The target is a DUF4440 domain-containing protein from Acidimicrobiales: MTSNGRASGIRRGYRRAVWCRMGSMDELKDALLALETAGWDALKEGTGRRFYAQVLTDDAVMLLPQVGLLTHDKALDGMDGQPWSWFQIRNPQALALGDDAAVLTYRVQARRDFQPEYQALIASTYVRRDGEWRLALHQQTPM

The starting design is a 64-residue minibinder: PYYDYNYYYILNFALGYFRRALRDARDRRGAGDDDFYDDDDLERELQRYSQEELRRLLRRFRDQ

Predicted structure:
């Protein structure tokens, strides 16, 4: 159990105005963070190509350090190198761009066995298609 | 000795690319007599390249 639970003392009117807005942003962040975390888990398990083939939009692009801009198929072709051994996502934030588009930003720390730790700021832009969030743009800025 | 993470980023992307390319070539031939690849051998072979050589290799892949 990681949540403090309920908000006590909040009046009905105030709760509707404030909590609906704040709760909606928390729900958005949680949904996108769950997808992003599942992607990193797939990269730990060596199943990144399979995961991202389902999550990427057909016109998705990735902007990756040293490698540059990759279109959908070229991003998938590079997914299954040496798996990550661990990762940690810090300070996730969701920026709504409308009802069907949002950006998740965060800092990541990650390491592969016998390699130095990687740190980066991440922006992942998701769009909702057919009721599901899909990844349209992924950008990493190394730290 | 410590190696720059930029080298390992390129190395790991190249490894993923060549693993995929080898699997695709095998699939086009179907089940064949030379379907085996050794991930450790591929990684060791790629580690013989410098960062600049890996960058040039990946630029050709990206530019297709």
């Amino acid at each position: 159990m990681t949540s403090n639970g309920r908000a006590s003392g909040i009046r009905r009117g105030y709760r509707r105005a404030v909590w609906c807005r704040m709760g909606s942003m928390d729900e958005l962040k949680d949904a996108l963070l769950a997808l992003e975390t599942a992607g990193w888990d797939a990269l730990k398990e060596g199943t990144g190509r399979r995961f991202y083939a389902q999550v990427l939009t057909d016109d998705a692009v990735m902007l990756l350090p040293q490698v540059g801009l990759l279109t959908h198929d070229k991003a998938l072709d590079g997914m299954d190198g040496q798996p990550w051994s661990w990762f940690q996502i810090r300070n996730p934030q969701a920026l709504a761009l409308g009802d069907d588009a949002a950006v998740l930003t965060y800092r990541v720390q990650a390491r592969r066995d016998f390699q130095p730790e990687y740190q980066a700021l991440i922006a992942s832009t998701y769009v909702r298609r057919d009721g599901e969030w899909r990844l349209a743009l992924h950008q990493q800025t190394p730290m | 000795p410590y190696y720059d993470y930029n080298y390992y980023y390129i190395l790991n992307f190249a490894l993923g690319y060549f693993r995929r390319a080898l699997r695709d070539a095998r699939d086009r031939r179907g089940a064949g007599d030379d379907d085996f690849y050794d991930d450790d051998d591929l990684e060791r072979e790629l580690q013989r390249y410098s960062q600049e050589e890996l960058r040039r290799l990946l630029r050709r892949f990206r530019d297709q």

The target site includes a stretch from L64 to L70, a helix bearing K74, D77 and G78, the loop from D80 to W84, and a patch around Q115, P116, Y118, Q140 and P142. The binder meets it mainly through helix 1, with help from helix 3. Every structure here, and every gain, loss or tie, is a computational estimate rather than a measurement.

## Round 1: position 9

Does Y9F, in helix 1, leave binding intact? No, it is predicted to impair it. The phenylalanine still lies against target P65 and Y118 and trades V67 for L64, but it lacks the hydroxyl that hydrogen-bonds to target Q140. Losing that bond is the likely cost, and Y9 stays.

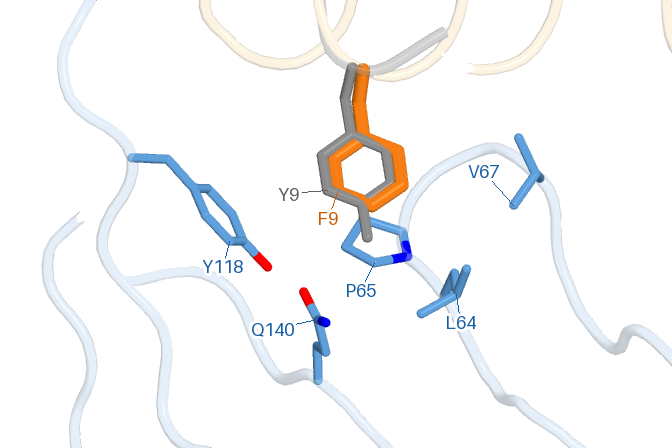
Y9F near target P65, Y118 and Q140, with the old side chain gray, the new one orange and target residues blue. These views use one predicted model apiece and draw its polar contacts as dashes; the text follows the consensus of the predictions, so the two can differ.

## Round 2: along helix 1

How does a variant with Y2W, Y8R, F13M and L15V rank against the starting design? Far below it, with no reliable predicted pose. Originally, Y8 rests on target Q115 and P116, F13 on V67, L70 and G78, and L15 on G81. Disturbing these together may remove too much nonpolar contact.

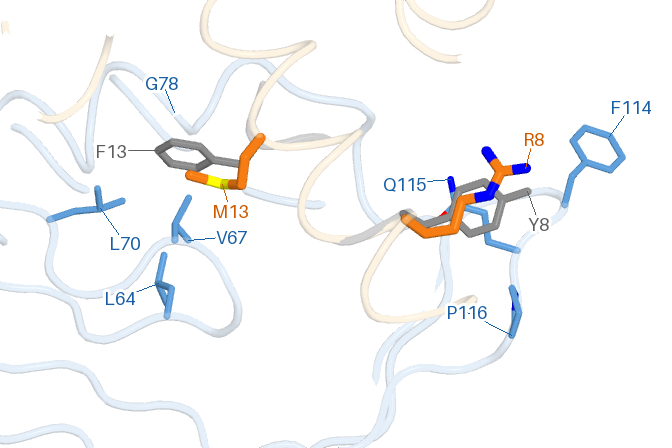
F13M and Y8R with target V67, L70, Q115 and P116.

## Round 3: helices 1 and 3

What happens to affinity with Y2K, F13M, R20E and F61W? Predicted affinity falls sharply, and no dependable pose emerges. R20E could relieve repulsion from target R49, but it puts an acid where the arginine meets target D77. F13M recurs from round 2, though it is never tested alone.

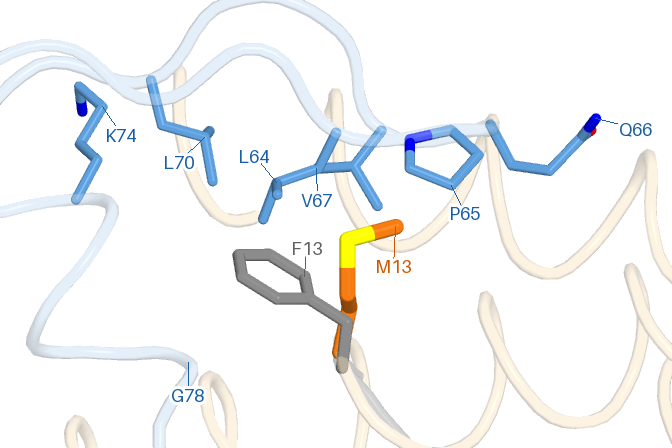
F13M, laid onto the earlier pose, with target V67, L70 and G78.

## Round 4: tyrosines and an arginine

How do Y2G, Y9K, Y17E and R62K alter the interaction? The modelled interaction is greatly diminished, leaving the binder's placement uncertain. Y9K removes the ring and hydroxyl that meet target Y118 and Q140, while Y17E brings negative charge toward target D77. Either could contribute.

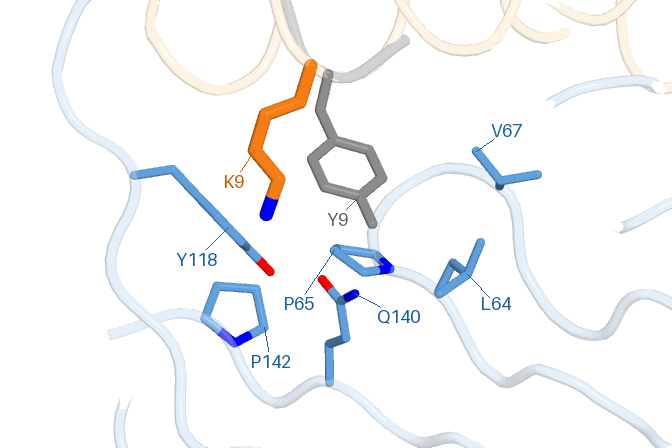
Y9K, laid onto the earlier pose, with target P65, Y118 and Q140.

## Round 5: position 2

Should we expect Y2D to change binding? No, predicted binding is about the same. Y2 only grazes target P116 and the aspartate finds no lasting partner, so little seems to be at stake. The starting design stays.

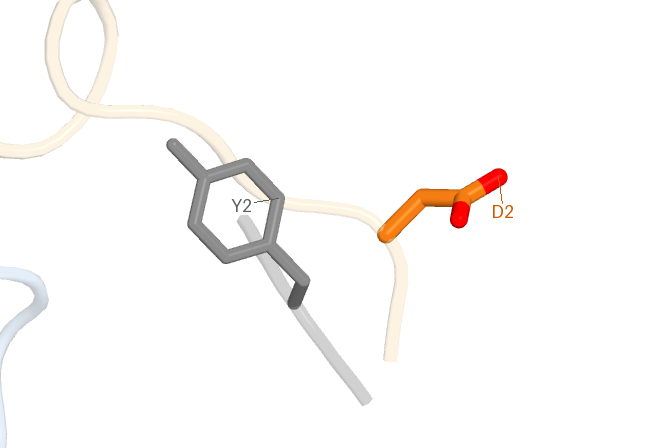
Y2D, with the old binder laid onto the new pose and no target residue close enough to draw.

## Round 6: position 4

Is the D4E variant a stronger binder? Yes, it is predicted to be stronger, and it becomes the best design so far. D4 has no steady partner, whereas glutamate, one methylene longer, reaches target P116.

Nearby adjustments may also help: binder Y2 gains target P142, and Y5 hydrogen-bonds to target Q115. Meanwhile, Y9 shifts from target V67 to L64, and N12 loses its bond to the target Q82 backbone.

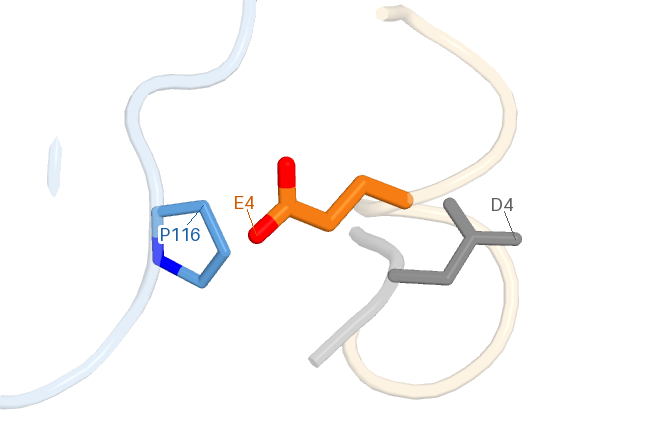
D4E with target P116.

## Round 7: the middle of helix 1 and helix 3

Do Y8V, G16N, R55F and F61E leave binding intact? No, predicted binding is badly impaired, with no trustworthy pose. G16 sits close to target D77, G78, D80 and G81, where there may be no room for a side chain. The mutations also remove Y8's ring and R55's hydrogen bond to target Q66, so the cause is unresolved.

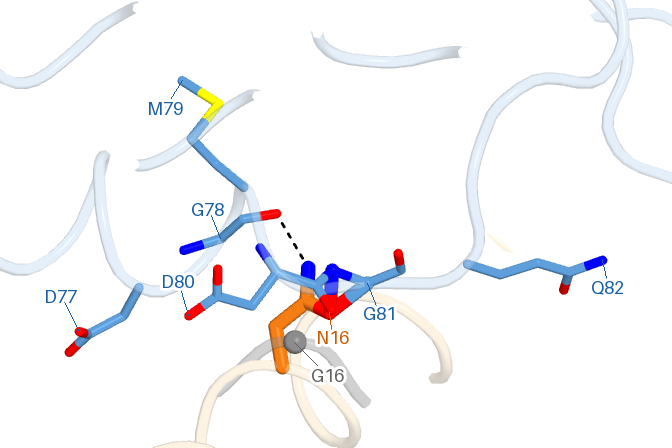
G16N with target D77, G78, D80 and G81.

## Round 8: two hydroxyls

Where does Y9F with Y17F rank against the best design so far? Below it in predicted binding. F17 keeps the tyrosine's contact and backbone hydrogen bond with target D77, while F9 again loses the bond to target Q140. With round 1, this points to the Y9 hydroxyl.

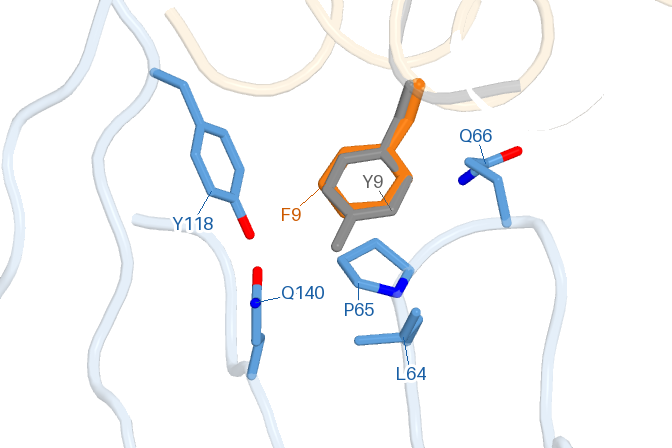
Y9F with target L64, P65, Y118 and Q140.

## Round 9: positions 5 and 6

What happens to affinity when Y5A and N6I are introduced? Predicted affinity rises, and both are carried forward. A5 keeps only target P116, giving up W84, Y118 and hydrogen bonds to R112 and Q115. I6 loses asparagine's hydrogen bond to target Q66 but extends onto Y118 and P142, surfaces suited to a nonpolar side chain.

Binder Y9 now reaches target W84, perhaps using space that Y5 vacates. N12 regains its bond to target Q82, and R20 forms a salt bridge with target D80. Neither mutation can be credited alone.

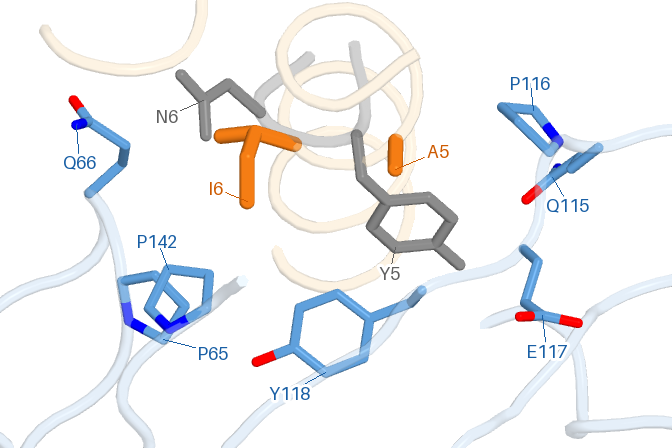
Y5A and N6I with target Q66, P116, Y118 and P142.

## Round 10: all three helices

How do F13V, Y17L, E43Y and F61L alter the interaction? They enhance it in the model, and all are kept. V13 retains only V67 of the phenylalanine's target partners. L17 still covers target K74, D77 and G78, without tyrosine's hydrogen bond, and L61 preserves a backbone bond to K74.

In helix 2, Y43 settles against target Q82 and hydrogen-bonds to Q115, both of which glutamate only skims. Binder L58 also gains target V67. Smaller side chains may let the helices seat better, but the contributions cannot be separated.

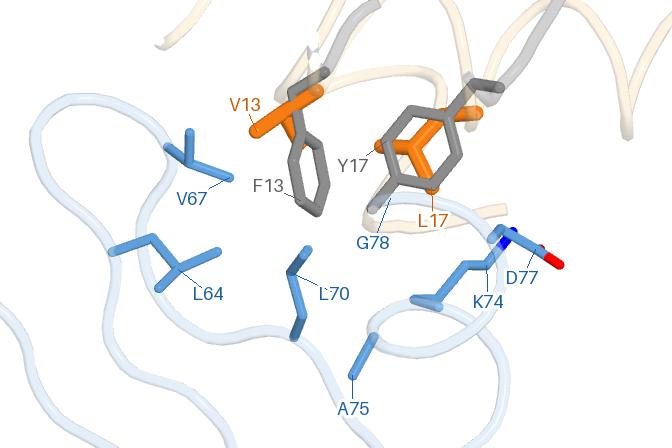
F13V and Y17L with target V67, K74, D77 and G78.

## Round 11: conservative exchanges

Should we expect R19K, R20K, S50T and L58I to change binding? Yes, for the better according to the prediction, and this becomes the best design so far. Like their predecessors, K19 bonds to the target D80 backbone, K20 lies against D77, and I58 meets V67. Loop position 50 still has no steady partner. The contacts do not explain the gain.

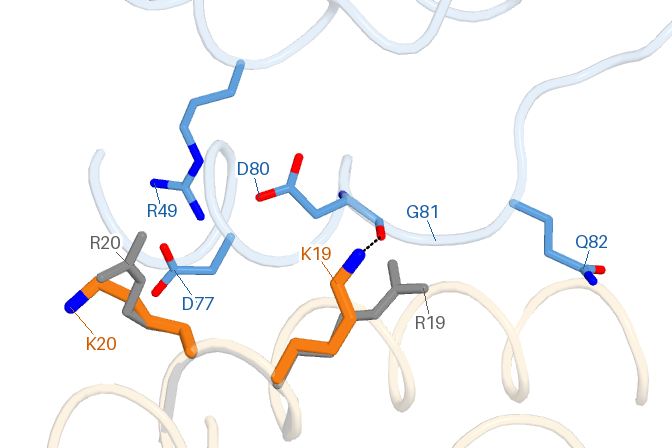
R20K and R19K with target D77, D80 and G81.

## Round 12: helix 1 and the tail

Do E4M, Y9F, L17H and Q64A make a stronger binder? No, a weaker one is predicted. M4 loosens from target P116, H17 gains a bond to the target K74 backbone but loses G78, and binder position 64 remains marginal. F9 once more cannot hydrogen-bond to target Q140, a plausible contributor given round 1.

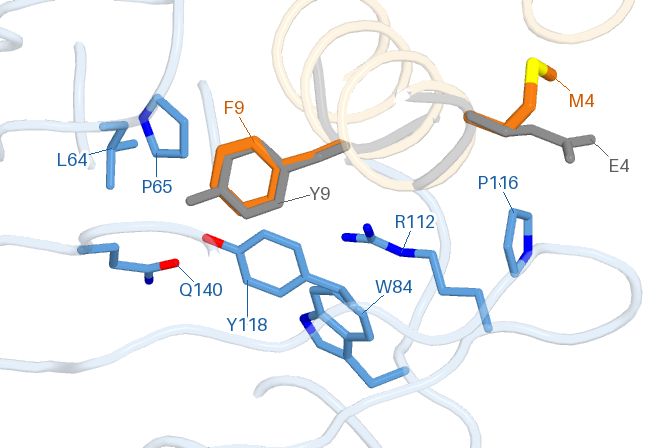
Y9F and E4M with target W84, P116, Y118 and Q140.

## Round 13: position 62

Does R62K leave binding intact? Yes, predicted binding is essentially untouched. Lysine, also long and positive, reproduces the hydrogen bond to the target V67 backbone and the contact with L70. R62 stays.

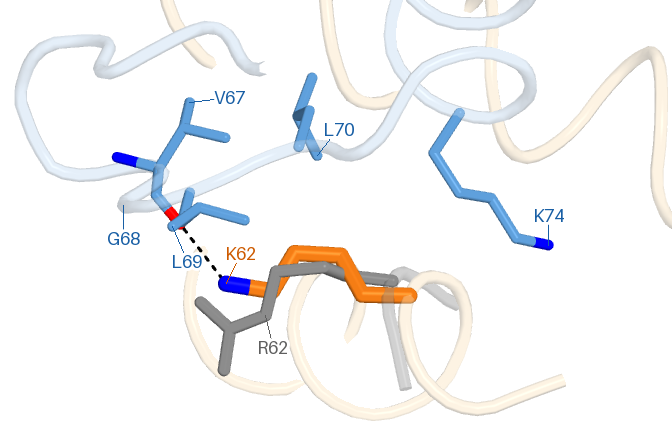
R62K with target V67 and L70.

## Round 14: the N-terminus and helices 1 and 2

How does a variant with P1N, K20R, Y43M and L46M rank? Level with the best design so far in predicted binding, so it is not adopted. M43 keeps target Q82 without the bond to Q115, suggesting that bond is dispensable. R20 keeps target D77 but brings positive charge near R49. Neither N1 nor M46 holds a steady target contact.

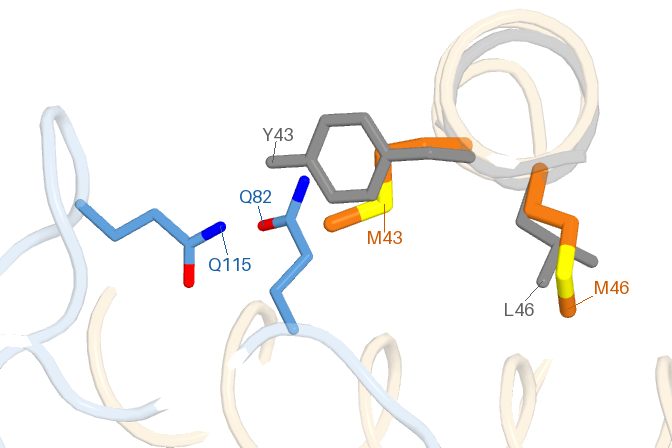
Y43M and L46M with target Q82 and Q115.

## Round 15: an isoleucine and basic residues

What happens to affinity with I10H, K19Q, K20Y and R62N? Predicted affinity drops steeply, and the pose becomes unreliable. Polar histidine may suit target Q66 and V67 less well than isoleucine does. The other mutations strip positive charge from beside target D77 and D80 and shorten the side chain that reaches the V67 backbone.

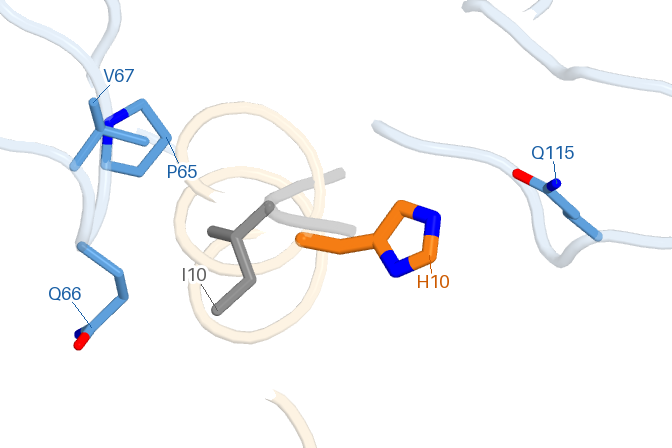
I10H, laid onto the earlier pose, with target Q66 and V67.

## Round 16: near both ends

How do E4R, I6L, R55S and R62H alter the interaction? They greatly diminish it in the model, which finds no convincing placement. They change the residues touching target P116, Y118, P142, Q66 and L70 all at once. As in round 15, position 62 gets a shorter side chain, but no single cause is established.

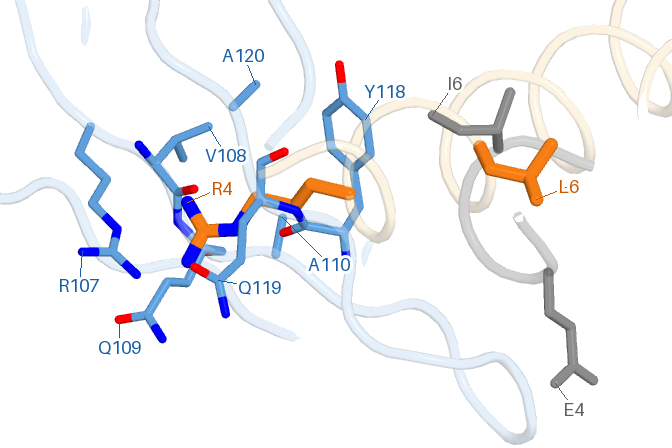
I6L and E4R, laid onto the earlier pose, with target Q109, Y118 and Q119.

## Round 17: positions 2 and 27

Should we expect Y2I and D27A to change binding? No, they are predicted to leave it about the same, and neither is kept. I2 covers target P142 and M143 as tyrosine does, so a ring appears unnecessary. Position 27 has no steady target partner, and binder I6 loses target Y118 without evident cost.

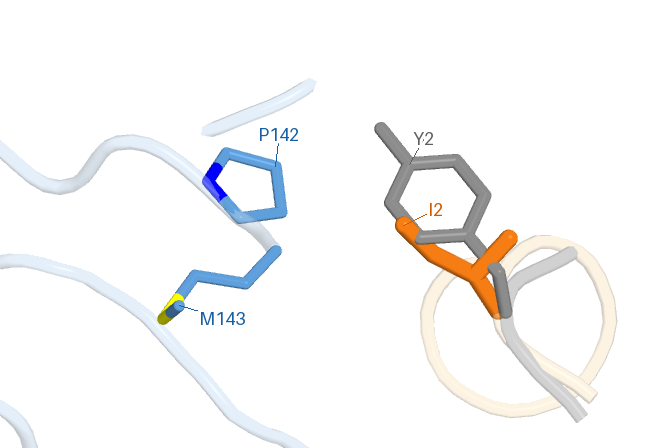
Y2I with target P142 and M143.

## Round 18: a valine, a tyrosine and helix 3

Do V13A, Y43M, Q51E and R55E make a stronger binder? No, an equivalent one is predicted. A13 only brushes target V67, M43 again keeps Q82, and E51 stays at the fringe of Q66. E55 contacts target Q66 despite the reversed charge, suggesting that charge matters little there. None is carried forward.

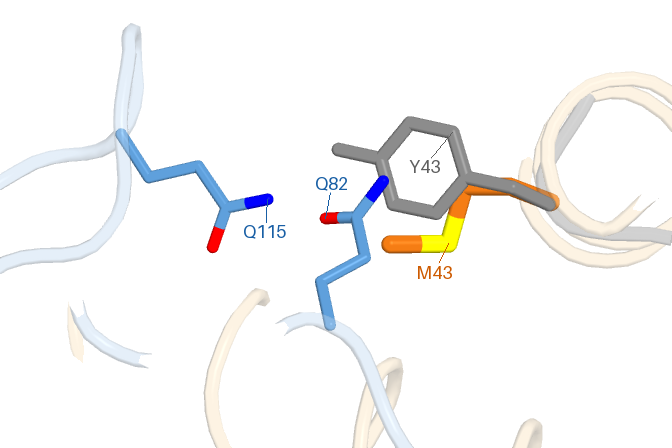
Y43M with target Q82 and Q115.

## What the target wants

The overall best design comes from round 11, with a confidently modelled interface and far better predicted binding than the start: PYYEAIYYYILNVALGLFKKALRDARDRRGAGDDDFYDDDDLYRELQRYTQEELRRLIRRLRDQ

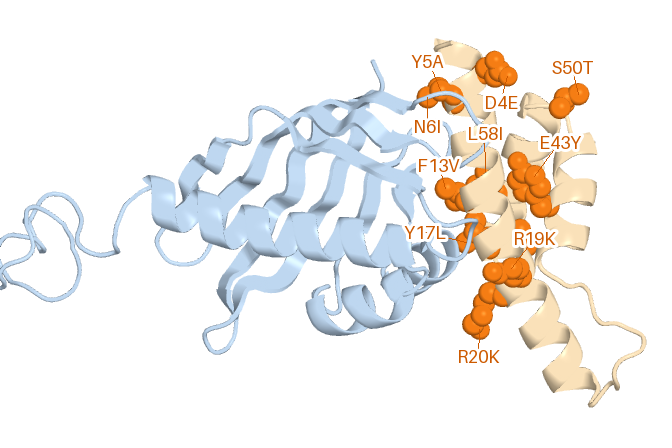
The final complex, with the target pale blue, the binder pale orange and side chains that differ from the start as orange spheres.

The predictions favor an interface carried by binder helix 1. The clearest preferences, each tested alone, are tyrosine at 9, whose hydroxyl reaches target Q140, and glutamate over aspartate at 4, beside target P116.

With less certainty, they favor a small residue at 5 paired with isoleucine at 6, against target Y118 and P142. They also favor aliphatic side chains at 10, 13 and 58 around target V67, and leucine at 17 and 61 by target K74. Long, positive side chains suit 19 and 20, near target D80 and D77, and 62, which reaches the target V67 backbone. Binder Y8, N12 and L15 remain in place along the target's loops, while positions 2, 43 and 55 tolerate some variety.

Above all, the predictions argue against removing the Y9 hydroxyl. Replacing Y8, enlarging G16, placing acids at 17 or 20, and putting asparagine or histidine at 62 also look risky, though each appears only alongside other mutations.